# Minibinder changes at the FliJ interface

The target is the flagellar protein FliJ from an unclassified Candidatus Epulonipiscium; the sequence used may cover only one domain. The binder is a 93-residue minibinder.

Target sequence: MIKFKLQSILSLRENIEKVKQRDLADAFNYEDQCKARKNDIILQQDILSKTMTEKISGNVQASQIKHYNDYSKLLEMQLEEAERALEKAHEEVLAKQQSLVEAMKDRKIFESLKETHIQEQLTLEKHAEQVLLDEVVSFKYSTEGEEE

Starting binder: RRRRRRRRRRRRRMIRLAKALVKELRGISRRFRVIALILERFLERGDDNPEILLDLLEWLKYNFEQFSERRGGGRRREVIALIDELRAVVAAE

Modelled complex:
Amino acid sequence: MIKFKLQSILSLRENIEKVKQRDLADAFNYEDQCKARKNDIILQQDILSKTMTEKISGNVQASQIKHYNDYSKLLEMQLEEAERALEKAHEEVLAKQQSLVEAMKDRKIFESLKETHIQEQLTLEKHAEQVLLDEVVSFKYSTEGEEE
Amino acid sequence: RRRRRRRRRRRRRMIRLAKALVKELRGISRRFRVIALILERFLERGDDNPEILLDLLEWLKYNFEQFSERRGGGRRREVIALIDELRAVVAAE
Repeated sequence: MIKFKLQSILSLRENIEKVKQRDLADAFNYEDQCKARKNDIILQQDILSKTMTEKISGNVQASQIKHYNDYSKLLEMQLEEAERALEKAHEEVLAKQQSLVEAMKDRKIFESLKETHIQEQLTLEKHAEQVLLDEVVSFKYSTEGEEE
Repeated sequence: RRRRRRRRRRRRRMIRLAKALVKELRGISRRFRVIALILERFLERGDDNPEILLDLLEWLKYNFEQFSERRGGGRRREVIALIDELRAVVAAE
């Protein structure tokens, strides 16, 4: 049984990397939701302005102008909030990317140690096999010489 | 009558000021540009009550001042000056 503690440490590092991959995927999904929210507000602004511009040729009352201003101002505030939320979501994506890179580097260190250990074991097994074969050959020739 | 000729000149000046306001708001605020376009159309129709126009212009100035206070710089002063000039021309009627 080769180095049980070394194998369990490698397994832990692999699990940590998987967790960081999931964290990054969640951050991407949230960033996408923030992008969608921002784009929806922009679309609402476009529809509102277009609708009001089309009404200009008709009979527009002062109360409709004030309602347009109030709703447009609300959408402007909501867009500012959505832009800030998207910025924060993007910063979180970058942070999770860095955490994943660090977890990958840690896993690779222990994979390299495991590969070195495996190569050392193979070298020791090859040497032990060769010593055994040399003993068998020596015994065979020694026995044949006695029969003369 | 001379009063009618004076009213027509005043209206043409008001329309030119509204067009200048629309132009100055380009690149600053779509919301206020749309409102300025509506004002231009009211003036072109020629049948709007001056008291209603003054109330709307005072309301517009207040709202633009609040909006531009956060933004600073730019052509804030030019826009406010155009609104004030338009208010003065309407008030003289």

The site spans two FliJ helices and the loop between them, G58 to Q61. Target M52, I56, V60, I65 and Y68 form a largely hydrophobic patch, bordered by polar D46, S49, N69 and S72 and the charged K66, K73, E76 and E80. The binder meets it with helix 2 (contact positions 30 to 45) and helix 3 (52 to 71).

All structures and outcomes here come from computation, with no experimental test. Each mutant is built on and compared with the incumbent, the best design so far.

## R31W + F42M + R70M

Predicted affinity falls sharply with R31W + F42M + R70M, and no reliable binding pose emerges. In the starting binder, R31 lies along target Y68, N69, S72, K73 and E76, with a hydrogen bond to N69 and a salt bridge to E76. Binder F42 rests on target V60 and I65, while R70 only grazes target E80. Tryptophan cannot supply the charge of R31, a plausible cause, though the three changes are not separated.

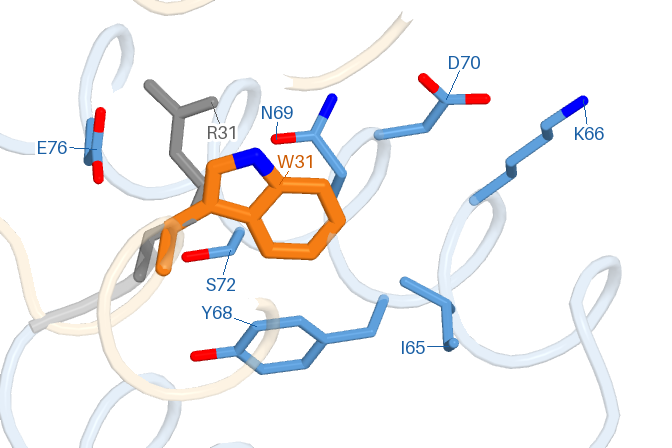
R31W near target Y68, N69, S72 and E76, with the old side chain gray, the new one orange and target residues blue. These views use one predicted model apiece and draw its polar contacts as dashes; the discussion ignores those that don't recur across predictions.

## I35M

I35M alone is expected to reduce affinity greatly, leaving the binder's placement uncertain. Binder I35 sits against target I65, Y68 and N69. Methionine is also hydrophobic but longer, unbranched and more flexible, so this spot probably depends on the shape of isoleucine.

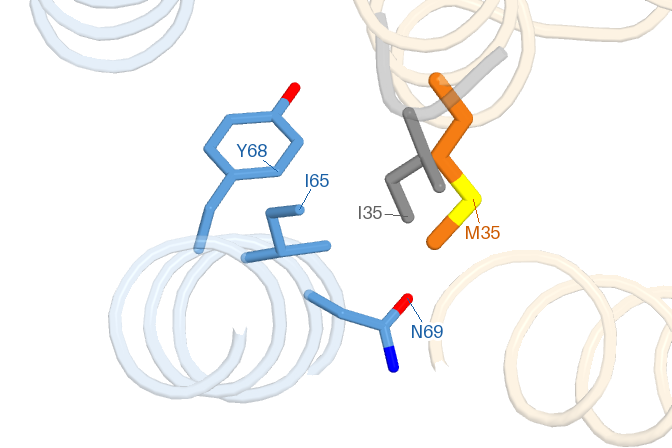
I35M beside target I65, Y68 and N69.

## I38A

With I38A, predicted affinity rises, and the mutant becomes the incumbent. The binder's isoleucine touches target M52, I56 and I65; alanine gives up M52 and keeps the other two. Binder R41 also gains hydrogen bonds to the backbone of target I56 and S57. The smaller side chain may let helix 2 settle closer to the target near the loop.

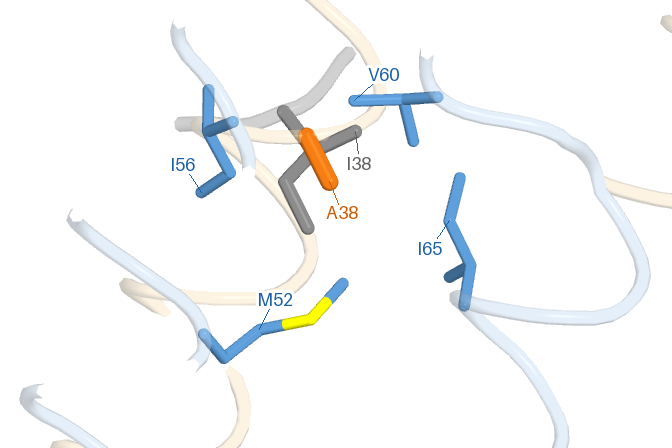
I38A among target M52, I56, V60 and I65.

## A38E + R45K + R70W

A38E + R45K + R70W brings a large drop in predicted affinity and yields no dependable pose. In the incumbent, binder A38 faces target I56 and I65, R45 hydrogen-bonds to the backbone of target V60, and R70 pairs with target E80. Burying glutamate against hydrophobic residues is probably costly, but shortening residue 45 or removing the charge at 70 could also contribute.

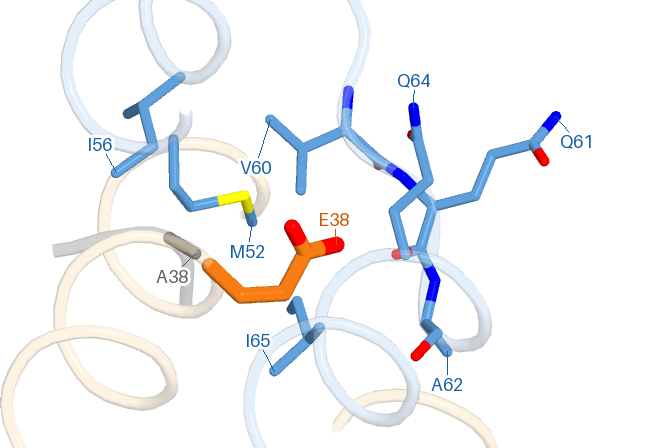
A38E with target M52, I56, V60 and I65.

## I52E

I52E leaves predicted affinity about level, so the incumbent stays. Either side chain only brushes target A62, which suggests a tolerant edge position. Elsewhere, binder R30 gains a hydrogen bond to the backbone of target Q45 and F42 settles on target A62, while R41 loses its bond to target S57 and L56 leaves target I65.

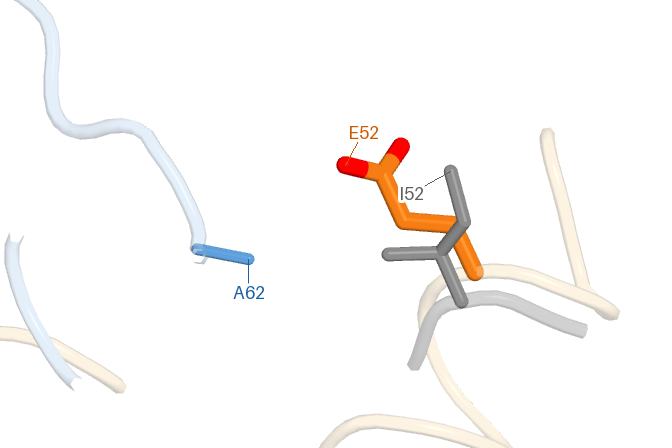
I52E next to target A62.

## V34I + W59I + R70K

Predicted affinity is essentially unchanged by V34I + W59I + R70K, which is not carried forward. The larger binder I34 adds target S49 to the M52 and Y68 that valine reaches. Binder I59 keeps target K66 but loses the tryptophan's contacts with I65 and N69, and K70 preserves the salt bridge to target E80. Binder N63 switches its hydrogen bond from target N69 to K73. Gains and losses may cancel.

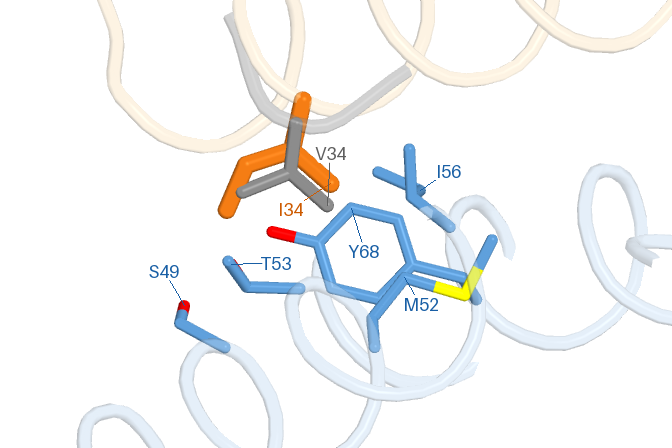
V34I with target S49, M52 and Y68.

## R41N + I52D + W59I

R41N + I52D + W59I is expected to bind about as well as the incumbent, which remains in place. Binder N41 still touches target I56 but lacks the arginine's hydrogen bonds to the backbone of I56, S57 and G58. Binder D52 rests on target A62, and I59 again retains only target K66. The backbone bonds from R41 therefore seem dispensable, at least in this combination.

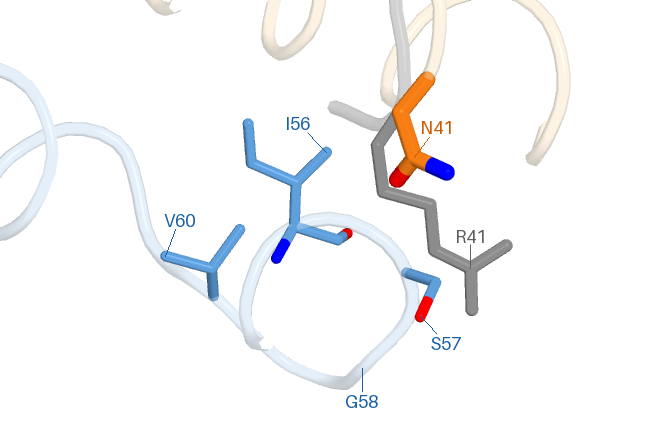
R41N near target I56, S57 and G58.

## R31L + L56Y + R70E

For R31L + L56Y + R70E, predicted affinity falls steeply and the pose cannot be assigned with confidence. Leucine at binder 31 can form neither the hydrogen bond to target N69 nor the salt bridge to E76. Tyrosine adds bulk where binder L56 meets target I65 and K66, and E70 puts a negative charge where arginine pairs with target E80. Any of these could be responsible.

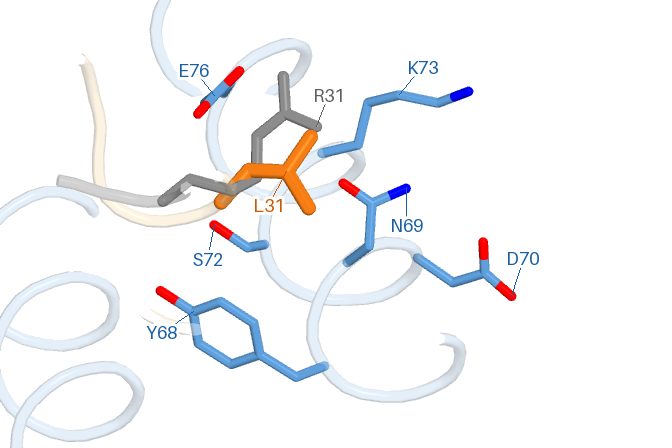
R31L with target Y68, N69, S72, K73 and E76.

## V34I + F42K + Q66E

V34I + F42K + Q66E is expected to enhance affinity, and all three changes enter the incumbent. Binder I34 again extends to target S49. Binder F42, which since I38A only skims target V60, Q61 and A62, becomes a lysine that hydrogen-bonds to the V60 backbone. Binder Q66 has no stable partner, whereas E66 forms a salt bridge with target K73.

Binder L37 now meets target I56, and R45 gains a bond to the I56 backbone as R41 loses its bonds to I56 and S57. The new polar pairings suit an exposed loop and a target lysine, but no single change can be credited.

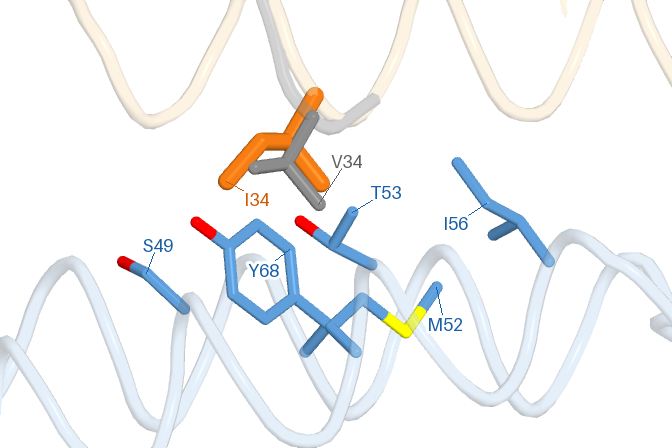
V34I beside target S49, M52, T53, I56 and Y68.

## F32D + K42M + E66T

Predicted affinity falls a long way with F32D + K42M + E66T, and no trustworthy complex forms. Methionine cannot make the side-chain hydrogen bond from binder K42 to target V60, and threonine cannot form a salt bridge with target K73. Binder F32 hardly contacts target N69, so any harm from aspartate may come through the binder's own fold.

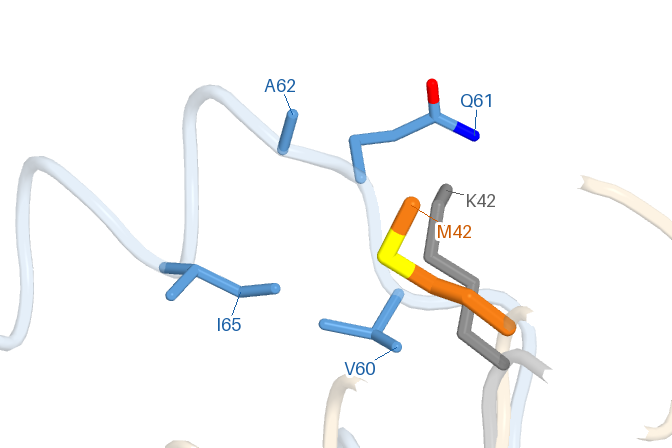
K42M near target V60, Q61, A62 and I65.

## I52E + W59I + N63S

I52E + W59I + N63S makes no clear difference to predicted affinity and is set aside. Binder E52 lies against target A62, S63 keeps the asparagine's hydrogen bond to target N69, and I59 holds target K66 while losing I65 and N69. W59I recurs in mutants with level predictions, so the large ring appears replaceable, although the change is never tested alone.

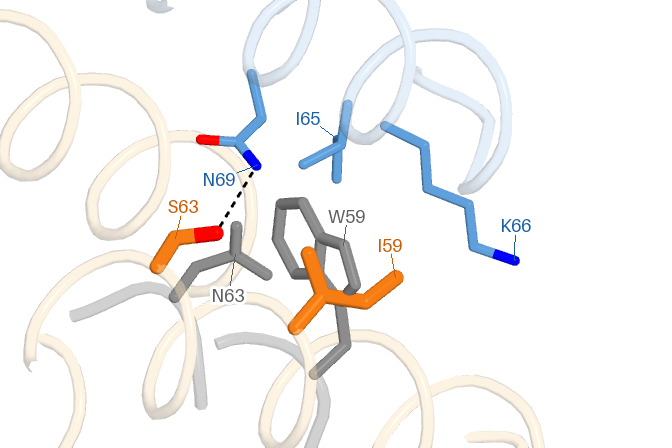
W59I and N63S with target I65, K66 and N69.

## R30L + R31G + R45K

R30L + R31G + R45K is expected to reduce affinity severely, with no well-defined pose. In the incumbent, binder R30 forms a salt bridge with target D46 and a hydrogen bond with S49, neither of which leucine can make. Glycine removes the whole side chain that reaches target N69 and E76, and may loosen helix 2. Lysine may imperfectly replace binder R45, which now bonds to the backbone of target I56, S57 and G58.

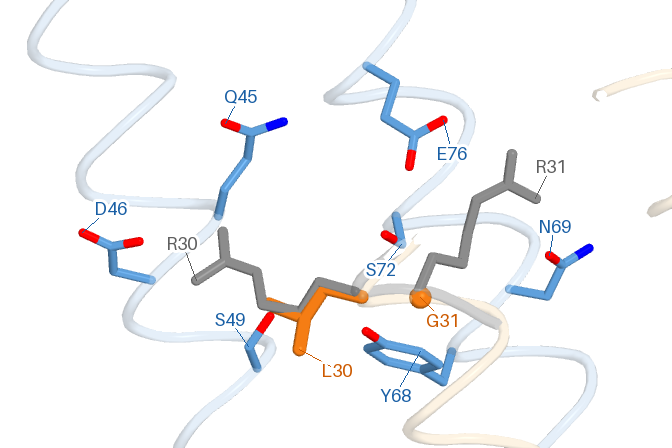
R30L and R31G with target D46, S49, N69 and E76.

## R31E + R41I + N63K

A large fall in predicted affinity follows R31E + R41I + N63K, and the binder finds no convincing position. Binder E31 would face target E76 with like charge. Lysine at binder 63 replaces a short hydrogen-bond partner of target N69 with a long cation near target K66 and K73. Binder R41 only leans on target I56 and has already tolerated asparagine, so it seems the least likely cause.

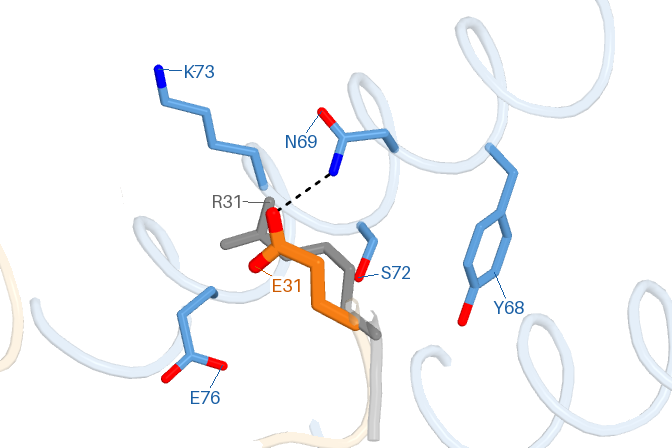
R31E near target N69, S72, K73 and E76.

## R31K

With R31K, predicted affinity falls, and the incumbent keeps its arginine. Binder K31 retains the hydrogen bond to target N69 and lies against Y68, N69 and S72, but loses K73 and the salt bridge to E76. Binder R30 also loses its hydrogen bond to target S49. Positive charge alone is apparently insufficient: the reach and broad guanidinium group of arginine probably let it engage N69 and E76 together.

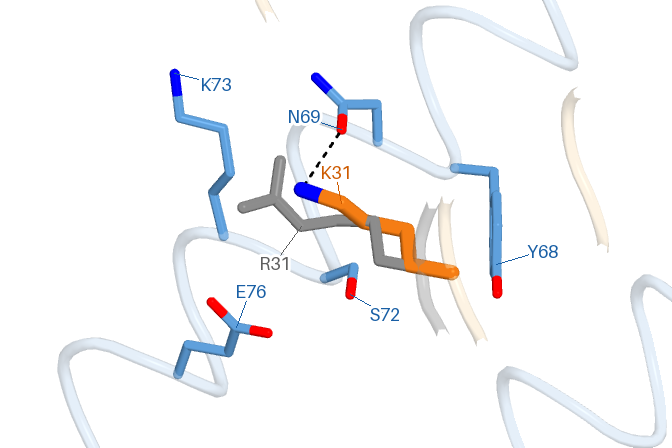
R31K alongside target Y68, N69, S72, K73 and E76.

## R31E + I35T + E66Y

R31E + I35T + E66Y lowers predicted affinity drastically and leaves the binding mode unresolved. The charge facing target E76 is again reversed. Threonine at binder 35 is branched like isoleucine but smaller and polar, a likely poor match for target I65 and Y68. Tyrosine at binder 66 removes the charge that pairs with target K73. Their separate costs are unknown.

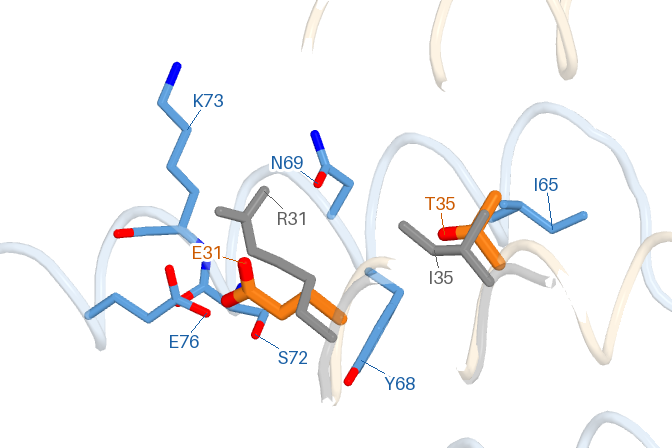
R31E and I35T with target I65, Y68, N69 and E76.

## A38E + R41E + I52A

Predicted affinity falls heavily for A38E + R41E + I52A, and the binder shifts to a different pose. None of the changed residues keeps a stable target contact. Binder R30 also leaves target S49, and L37 leaves target I56. Both glutamates replace residues that rest on I56, so placing charge against this hydrophobic patch may drive the move.

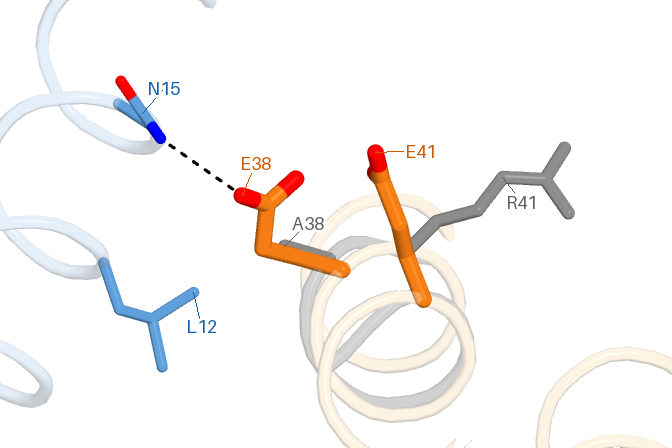
A38E and R41E with target L12 and N15.

## A38F + I52F + D55Y

A38F + I52F + D55Y is expected to reduce affinity and is not kept. Binder F38 adds target V60 to I56 and I65, and F52 rests on target A62, but Y55 loses the aspartate's salt bridge to target K66. Binder K42 and R45 lose their backbone bonds to target V60 and I56, respectively, and L56 leaves target I65. Bulk at 38 may hold the helix off the loop, consistent with I38A, though the lost salt bridge could matter too.

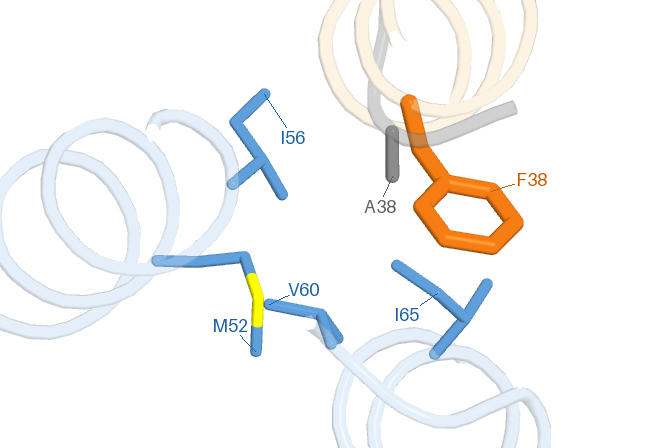
A38F among target M52, I56, V60 and I65.

## The resulting design and what FliJ favors

The best design overall carries V34I + I38A + F42K + Q66E. Its predicted affinity is far above that of the starting binder, and its interface is modelled with confidence.

Final binder: RRRRRRRRRRRRRMIRLAKALVKELRGISRRFRIIALALERKLERGDDNPEILLDLLEWLKYNFEEFSERRGGGRRREVIALIDELRAVVAAE

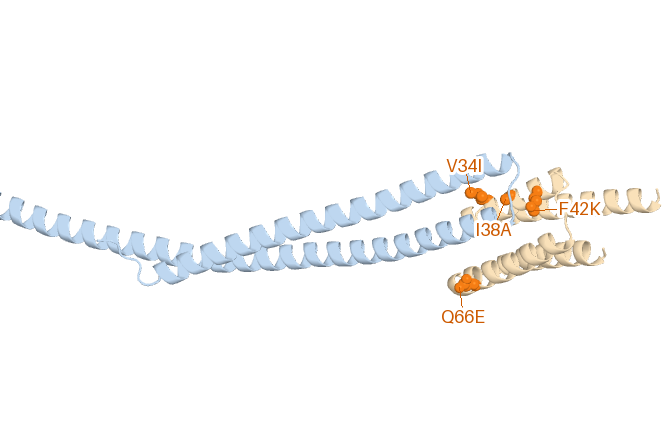
The final complex, with the target pale blue, the binder pale orange and side chains that differ from the start as orange spheres.

The predictions favor a closely fitted hydrophobic center on binder helix 2: isoleucine at 35 against target I65 and Y68, and a small alanine at 38 against target I56 and I65. They also favor arginine at binder 31, spanning target N69 and E76. Single changes support each of these preferences.

The evidence for the surrounding positions comes from combined changes and modelled contacts. It favors binder I34 over target M52 and Y68, with K42 and R45 donating hydrogen bonds to the backbone in and beside the target loop. Complementary charges complete the rim: binder R30 with target D46, D55 with K66, E66 with K73, and R70 and R71 with E80. Binder positions 41, 52, 59 and 63 accept some substitutions with little predicted effect.

The predictions argue against replacing binder R31, even with lysine, against methionine at 35, and against bulk or negative charge at 38. Mutants that strip the rim's charges also fare poorly in the models, though always alongside other changes.